Biochemist: The target is the head completion adaptor from Schitoviridae, or possibly one domain of it: MDLDEIITDLSIGELQQHGWFMGTLDVNNKRKLIACINIGLTELYTRFPLLTRELTLIQVEGRTLYPIKVENTLVQGELPSYNKYIDYVLDYPFTGDLIRVLSVYDEEGNEIRLNDWTACPVVATPAMDVLEVPQPVVGDALFVIYQAKHPKIDESNTTLYLPLHLKPLLLAYVAYRVYSGGTTQEHIMLANTMLQKFELLCTQQINLGTENSNDYDRNIKPCMGGWV

The starting design is an 88-residue minibinder: GDRVLTFDELAAVGDPMVAELLDFLREQMRDPAVLGLLRFRYRPEEDRYYIGRDAVELIRDNLPAKFYFKFKFLLYRNPKVFLDPDDR

In silico complex, binder last:
Amino acid sequence: MDLDEIITDLSIGELQQHGWFMGTLDVNNKRKLIACINIGLTELYTRFPLLTRELTLIQVEGRTLYPIKVENTLVQGELPSYNKYIDYVLDYPFTGDLIRVLSVYDEEGNEIRLNDWTACPVVATPAMDVLEVPQPVVGDALFVIYQAKHPKIDESNTTLYLPLHLKPLLLAYVAYRVYSGGTTQEHIMLANTMLQKFELLCTQQINLGTENSNDYDRNIKPCMGGWV
Amino acid sequence: GDRVLTFDELAAVGDPMVAELLDFLREQMRDPAVLGLLRFRYRPEEDRYYIGRDAVELIRDNLPAKFYFKFKFLLYRNPKVFLDPDDR
């Protein structure tokens, strides 16, 4: 689906009454809407593991806690160091699209049991975006599988990767965010109504078992940019 | 310009930097028909080979998880074979 399709559906549906759509949607309001769409896509990709990706983490001297952030990403040709230990296989820097760590593999391809302090080696997740390696093997790689955000939508990147059955959830959530910016009683009521609709639709999707279709079994389909 | 190579054509180049990766795939891929579906793009100006997402997905689907992650390690460390940035 495409950005223009989402904007159109909002204009005839959930945001029909909103002032942004009482005339031509101007550039500034379109940018605000795109920001709301990006927030909504992140919310859906957090609640439903729709995208799984991987990165490489290089264990470095003197460091046991490894925040998985853009500032810790190697540039091409840079050697790993205390503050630079993330390498991304696709020859471009890590974009910070990580929601949470799912699993970790060693250089032999063996899965490391996370948060098992009796294991050898120990790898823990003290936060969703942090790895802890209490006894690092300097220079050794860890292959980190993580739940990823939707790629950022902007004027150059207009394609949405969303299953059709989740489209109503996105529309409801975006409308909630847009109406939450207003202070009138009508906007407050519409925002609350859209949030309630979103949460109901999320519950219906969980009851239908769509999250169980994310088959991230380590022996069936390890993901590389959306496997599961 | 760029050249597209089959698995056998790439193996025939005899590049020792590539050979470990290819030998691993040959040894662990039980169905040799899958190897025949793989395509590699050679870029002469960089002296690099590129493997696309579709090829990596074929490998993933035809190797046990342990061997798929070992393949990923061999690819990560390879000085001449890279994931194709234009094939997402």
């Amino acid at each position: 689906m495409d950005l223009d399709e989402i904007i159109t559906d909002l204009s005839i549906g959930e945001l029909q009454q909103h002032g942004w759509f009482m005339g031509t949607l101007d550039v500034n309001n379109k940018r605000k809407l795109i920001a709301c769409i990006n927030i909504g896509l992140t919310e859906l990709y957090t609640r439903f593991p729709l995208l799984t990706r991987e990165l490489t983490l290089i264990q470095v001297e003197g460091r046991t806690l490894y925040p998985i952030k853009v500032e810790n990403t190697l540039v091409q040709g840079e050697l790993p160091s205390y503050n630079k230990y993330i390498d991304y296989v696709l020859d471009y820097p890590f974009t910070g699209d990580l929601i949470r760590v799912l699993s970790v593999y060693d250089e032999e391809g063996n899965e490391i049991r996370l948060n098992d302090w009796t294991a050898c080696p120990v790898v823990a997740t003290p936060a969703m975006d942090v790895l802890e390696v209490p006894q690092p093997v300097v220079g050794d790689a860890l292959f980190v599988i993580y739940q990823a955000k939707h790629p950022k939508i902007d004027e150059s990147n207009t394609t949405l990767y969303l299953p059709l059955h989740l489209k109503p959830l996105l529309l409801a959530y975006v409308a909630y965010r847009v109406y939450s910016g207003g202070t009138t009683q009508e906007h407050i009521m519409l925002a609350n109504t859209m949030l309630q609709k979103f949460e109901l639709l999320c519950t219906q999707q969980i009851n239908l078992g769509t999250e169980n279709s994310n088959d991230y079994d380590r022996n069936i389909k390890p993901c590389m940019g959306g496997w599961v | 310009g760029d050249r597209v190579l089959t698995f056998d054509e790439l193996a025939a180049v005899g590049d020792p930097m590539v050979a470990e990766l290819l030998d691993f795939l040959r040894e662990q891929m039980r169905d040799p028909a899958v190897l025949g579906l793989l395509r590699f793009r050679y870029r002469p100006e960089e002296d690099r080979y590129y493997i696309g997402r579709d090829a990596v997905e074929l490998i993933r689907d035809n190797l046990p998880a342990k061997f798929y992650f070992k393949f990923k390690f061999l690819l990560y460390r390879n000085p001449k074979v890279f994931l194709d940035p234009d094939d997402r």

Where do they meet?

Structural biologist: Mainly along binder helix 5, which lies against target strands carrying Y105, F143 and I145, flanked by acidic E54, E107 and E108. Binder L83 reaches a target loop at V89 and L90. These structures and all effects on binding are computed estimates, not measurements.

Biochemist: Compared with the start, does L83P improve binding?

Structural biologist: Yes, predicted binding improves greatly. P83, in binder strand 4, rests on target V89 and L90 just as leucine does, but the pose shifts. Binder K66 gains a hydrogen bond to the target's E108 backbone, Y68 gains one to E54, and K72 settles against L90, while Y76 leaves T56. Proline restricts the backbone, which may favor this seating. L83P becomes the current lead.

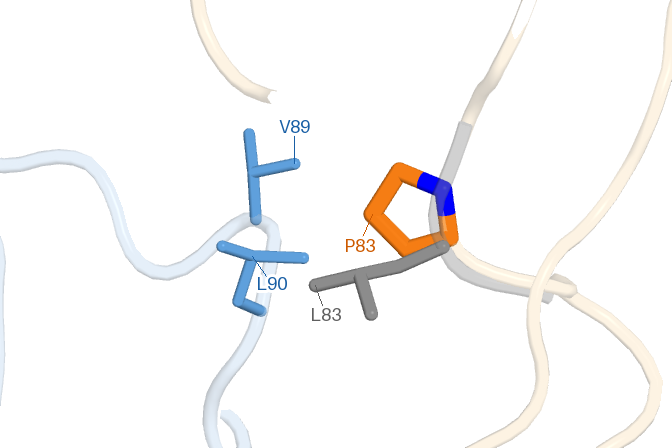
L83P beside target V89 and L90, with the old binder laid onto the new pose, the old side chain gray, the new one orange and target residues blue. Dashes in these pictures mark polar contacts in a single prediction; the text counts only contacts that most of the models share.

Biochemist: Suppose we introduce F69R. What happens?

Structural biologist: Binding would probably weaken sharply. Binder F69, in helix 5, sits against target Y105, F143, I145 and I220, and with arginine the complex cannot be placed reliably. A charged group is presumably costly on so hydrophobic a patch.

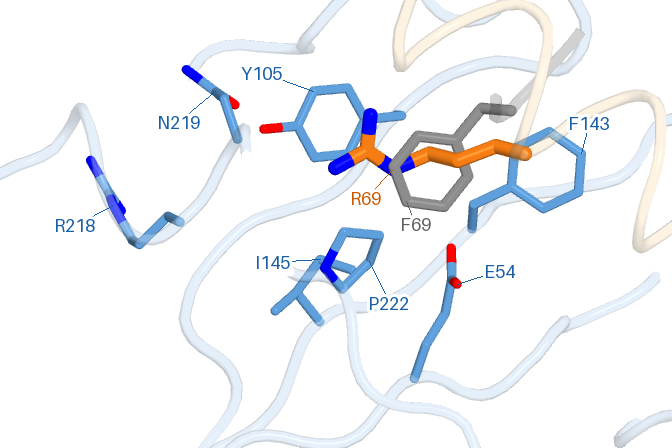
F69R with target E54, Y105, F143 and I145 among the residues shown.

Biochemist: What does Y68F do to the interaction?

Structural biologist: It loosens it greatly in the prediction. Y68, on the same binder helix, hydrogen-bonds to target E54 and touches I220. Phenylalanine lacks only the hydroxyl, yet the arrangement becomes uncertain, suggesting that this bond helps position the helix.

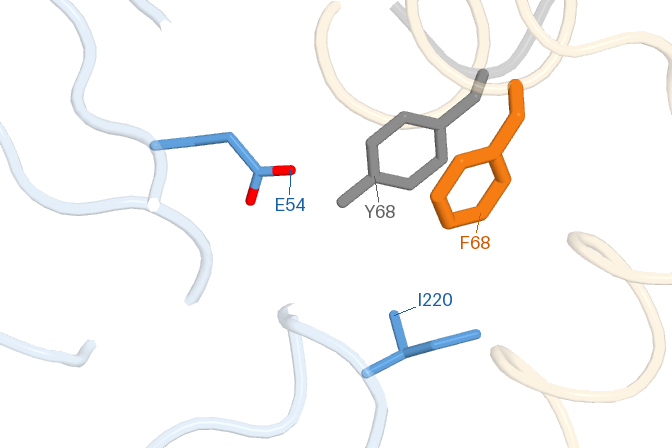
Y68F with target E54 and I220.

Biochemist: Should F73L keep, gain or lose binding?

Structural biologist: It is likely to lose a great deal. Binder F73, a turn beyond F69, lies against target E107 and F143. Leucine yields no trustworthy binding mode. It is still hydrophobic, so the ring's size or flat face may be what counts.

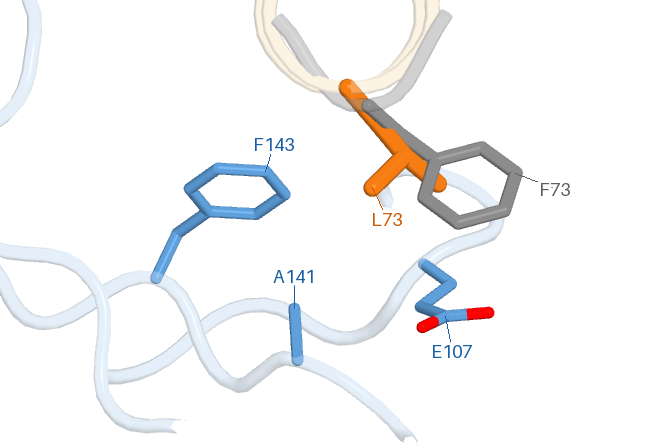
F73L with target E107, A141 and F143.

Biochemist: Is the effect of K66T on affinity positive, negative or null?

Structural biologist: Strongly negative, as modelled. From helix 5, binder K66 lies along target G109 and hydrogen-bonds to N110 and the E108 backbone. Threonine only grazes those residues, probably because it is too short to bridge to the loop.

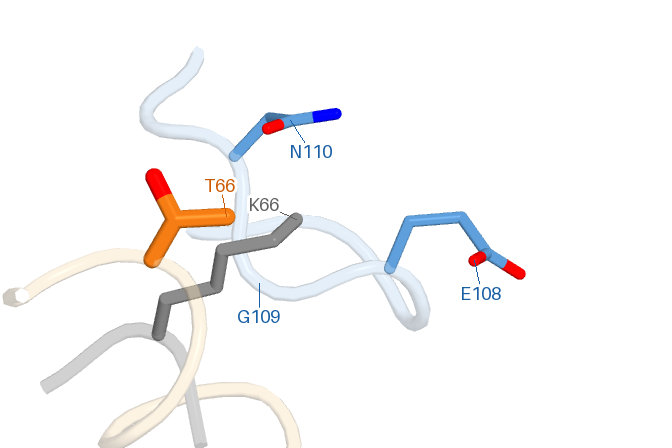
K66T with target E108, G109 and N110.

Biochemist: Where does K70E fall: stronger binder, weaker binder or no change?

Structural biologist: A much weaker predicted binder. K70, next along that face of the binder helix, leans on target E108 and forms a salt bridge with it. Glutamate leaves the docking unresolved, plausibly because it turns attraction to an acidic loop into repulsion.

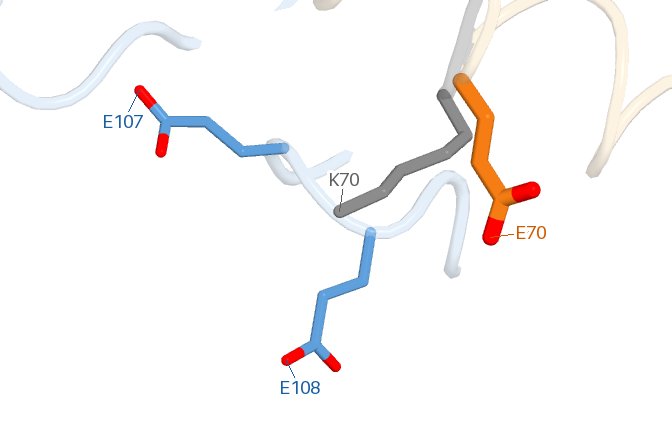
K70E with target E107 and E108.

Biochemist: Does K72R bind better than the current lead?

Structural biologist: No, predicted binding declines. Binder K72, also in helix 5, makes salt bridges with target E54 and D91 and packs against E54, L90 and F143. Arginine keeps the E54 bridge and the F143 contact but loses D91 and L90. The charge is the same, so its broader tip may simply fit less well.

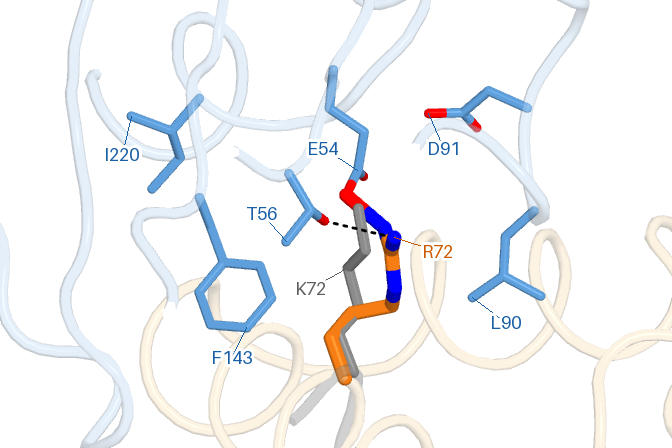
K72R with target E54, L90, D91 and F143 among the residues shown.

Biochemist: What would happen with R60H?

Structural biologist: Binding would probably fall steeply. Binder R60, in helix 4, hydrogen-bonds to the backbone of target R218 and lies against I220. With histidine, no dependable complex emerges. Being shorter and mostly neutral, it probably cannot replace arginine's long, charged donor.

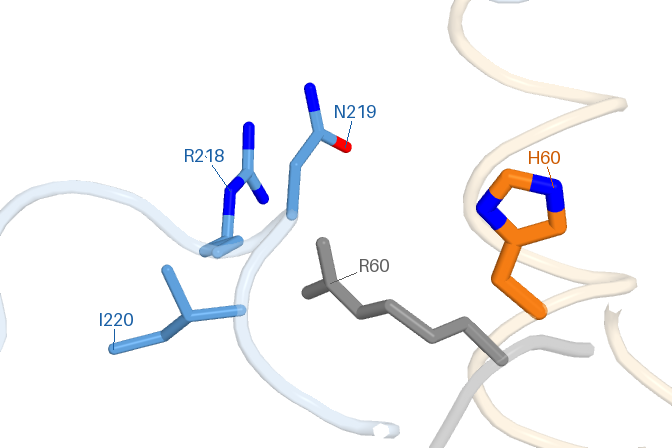
R60H with target R218, N219 and I220.

Biochemist: How does F69G affect the interaction?

Structural biologist: It is predicted to loosen it drastically, leaving the binder's placement in doubt. Glycine removes the ring that covers target Y105, F143, I145 and I220, and its flexibility may also unsettle the helix.

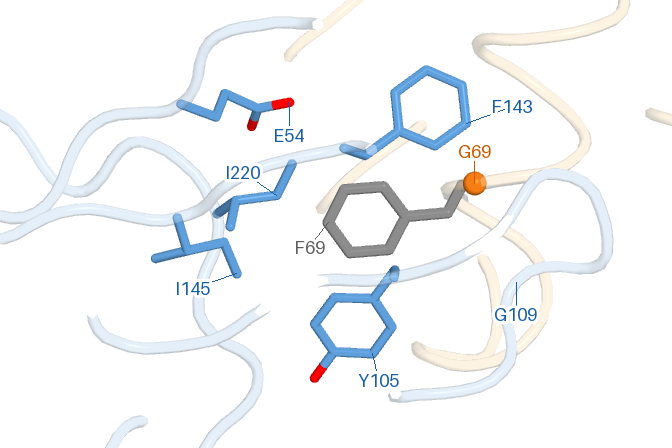
F69G laid onto the earlier design's pose, with target residues including Y105, F143, I145 and I220.

Biochemist: Do you expect R60M to keep, gain or lose binding?

Structural biologist: To lose heavily, again without a credible pose. Methionine is long and could in principle cover target I220, but its side chain cannot donate a hydrogen bond to the R218 backbone. Together with histidine, it suggests that this binder position needs both reach and a charged, hydrogen-bonding tip. The current lead still carries only L83P.

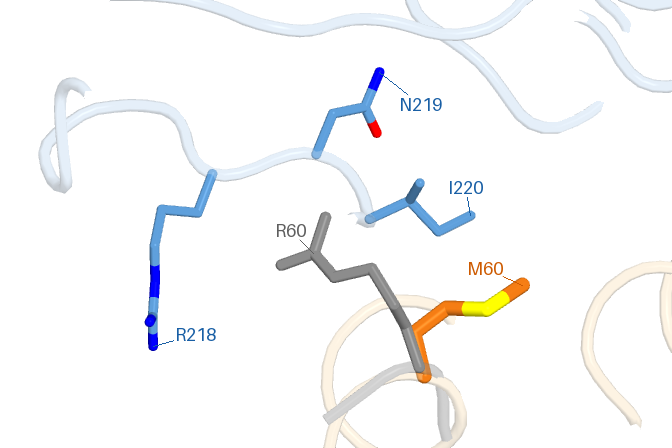
R60M laid onto the earlier design's pose, with target R218, N219 and I220.

Biochemist: Is F67Q positive, negative or null for affinity?

Structural biologist: Positive, by prediction. Position 67 is in binder helix 5, but neither residue makes a lasting contact with the target, so the contacts don't explain the gain. Glutamine may suit the binder's own surface better, though that is a guess. The current lead becomes F67Q/L83P.

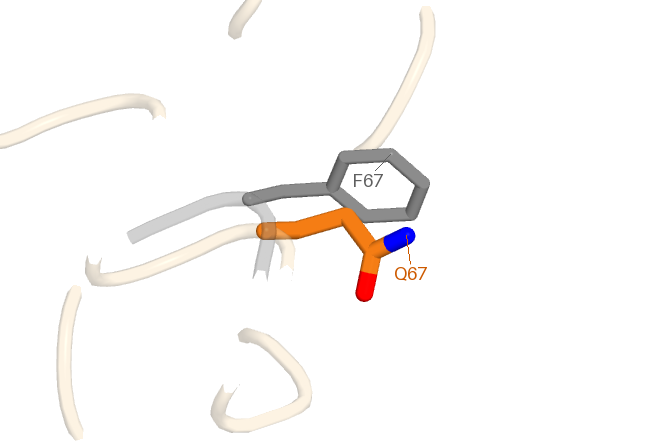
F67Q, with no target residue close enough to be drawn.

Biochemist: On that background, is Y68F stronger, weaker or unchanged?

Structural biologist: Much weaker, as computed. Here binder Y68 both hydrogen-bonds to and packs against target E54, whereas phenylalanine merely brushes L90. The pose moves: binder Y76 picks up target D87 and V89, but binder R53 and E57 lose contacts with Y92, and K72 loses its bridge to D91. The hydroxyl appears to matter on both backgrounds.

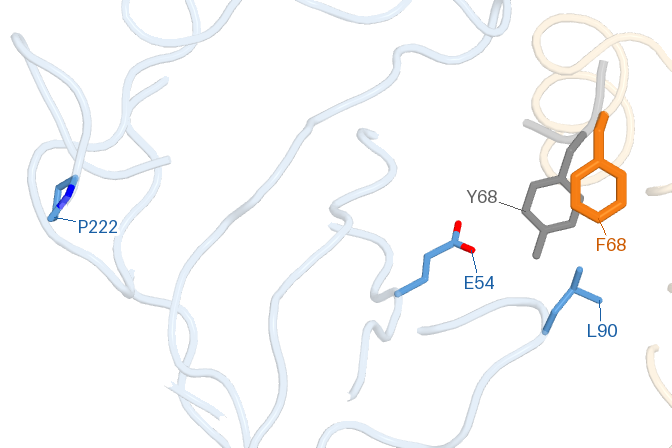
Y68F with target E54, L90 and P222.

Biochemist: Does Y76L improve on the current lead?

Structural biologist: Yes, modelled binding improves. Binder Y76, farther along helix 5, touches target I58, while leucine meets L90 instead. The pose shifts, and binder E57 gives up its hydrogen bond to target Y92. A compact aliphatic side chain may nestle better against L90, which P83 also contacts. The current lead is now F67Q/Y76L/L83P.

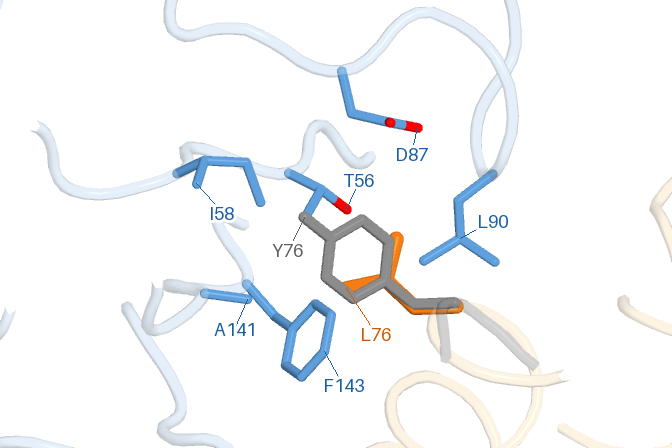
Y76L with target I58, D87 and L90 among the residues shown.

Biochemist: Suppose F69N goes into that design. What follows?

Structural biologist: Binding would likely weaken severely. Binder F69 still covers target Y105, F143 and I145, and asparagine gives no convincing complex. A small polar amide presumably cannot stand in for that broad nonpolar surface.

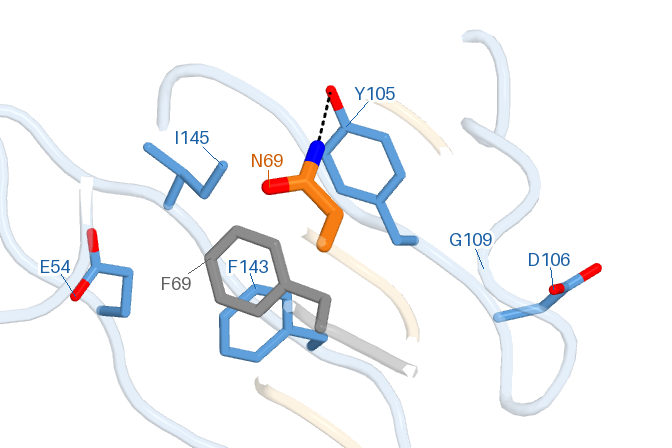
F69N with target residues including Y105, F143 and I145.

Biochemist: And what does F69R do to the current lead's interaction?

Structural biologist: It loosens it greatly in the prediction. This time arginine does find a place, touching target Y105 and F143 and forming a salt bridge with E54. But it loses I145, the pose shifts, and binder R53 loses its hydrogen bonds to the target backbone at V89, L90 and D91. The new salt bridge apparently cannot make up for those losses.

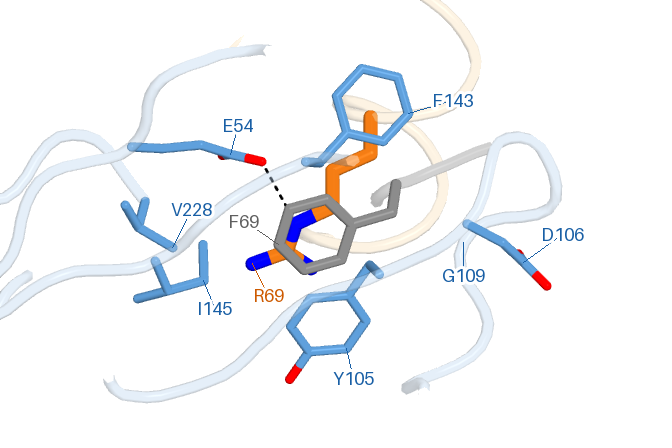
F69R with target E54, Y105, F143 and I145 among the residues shown.

Biochemist: Which design comes out best overall?

Structural biologist: F67Q/Y76L/L83P, with a confidently modelled interface and far better predicted binding than the start: GDRVLTFDELAAVGDPMVAELLDFLREQMRDPAVLGLLRFRYRPEEDRYYIGRDAVELIRDNLPAKQYFKFKFLLLRNPKVFPDPDDR

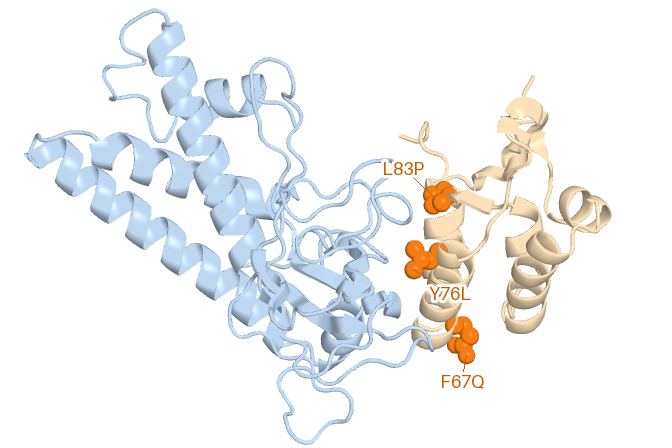
The whole final complex, with the target pale blue, the binder pale orange and side chains that differ from the start as orange spheres.

Biochemist: So what does this target want from a binder?

Structural biologist: The predictions favor an aromatic center on helix 5, with F69 over target Y105, F143 and I145, and F73 against E107 and F143. Around it they favor side chains that answer the target's acids and loops: the Y68 hydroxyl for E54, K72 for E54 and D91, K70 for E108, and K66 for N110 and the E108 backbone. Arginine is preferred at binder 60, which in the final design pairs with target E54 rather than R218.

At the target's V89 and L90 loop, they favor compact nonpolar residues, L76 and P83, and away from the contacts, glutamine at 67. Binder R53 also bonds to that loop's backbone and R77 pairs with target E107, though neither is tested by mutation.

They argue against small, polar or charged replacements for F69, a negative charge facing E108, and shortening K66 or R60. Even the conservative swaps Y68F, F73L and K72R cost predicted binding, so shape and hydrogen bonding seem to matter here alongside charge and hydrophobicity.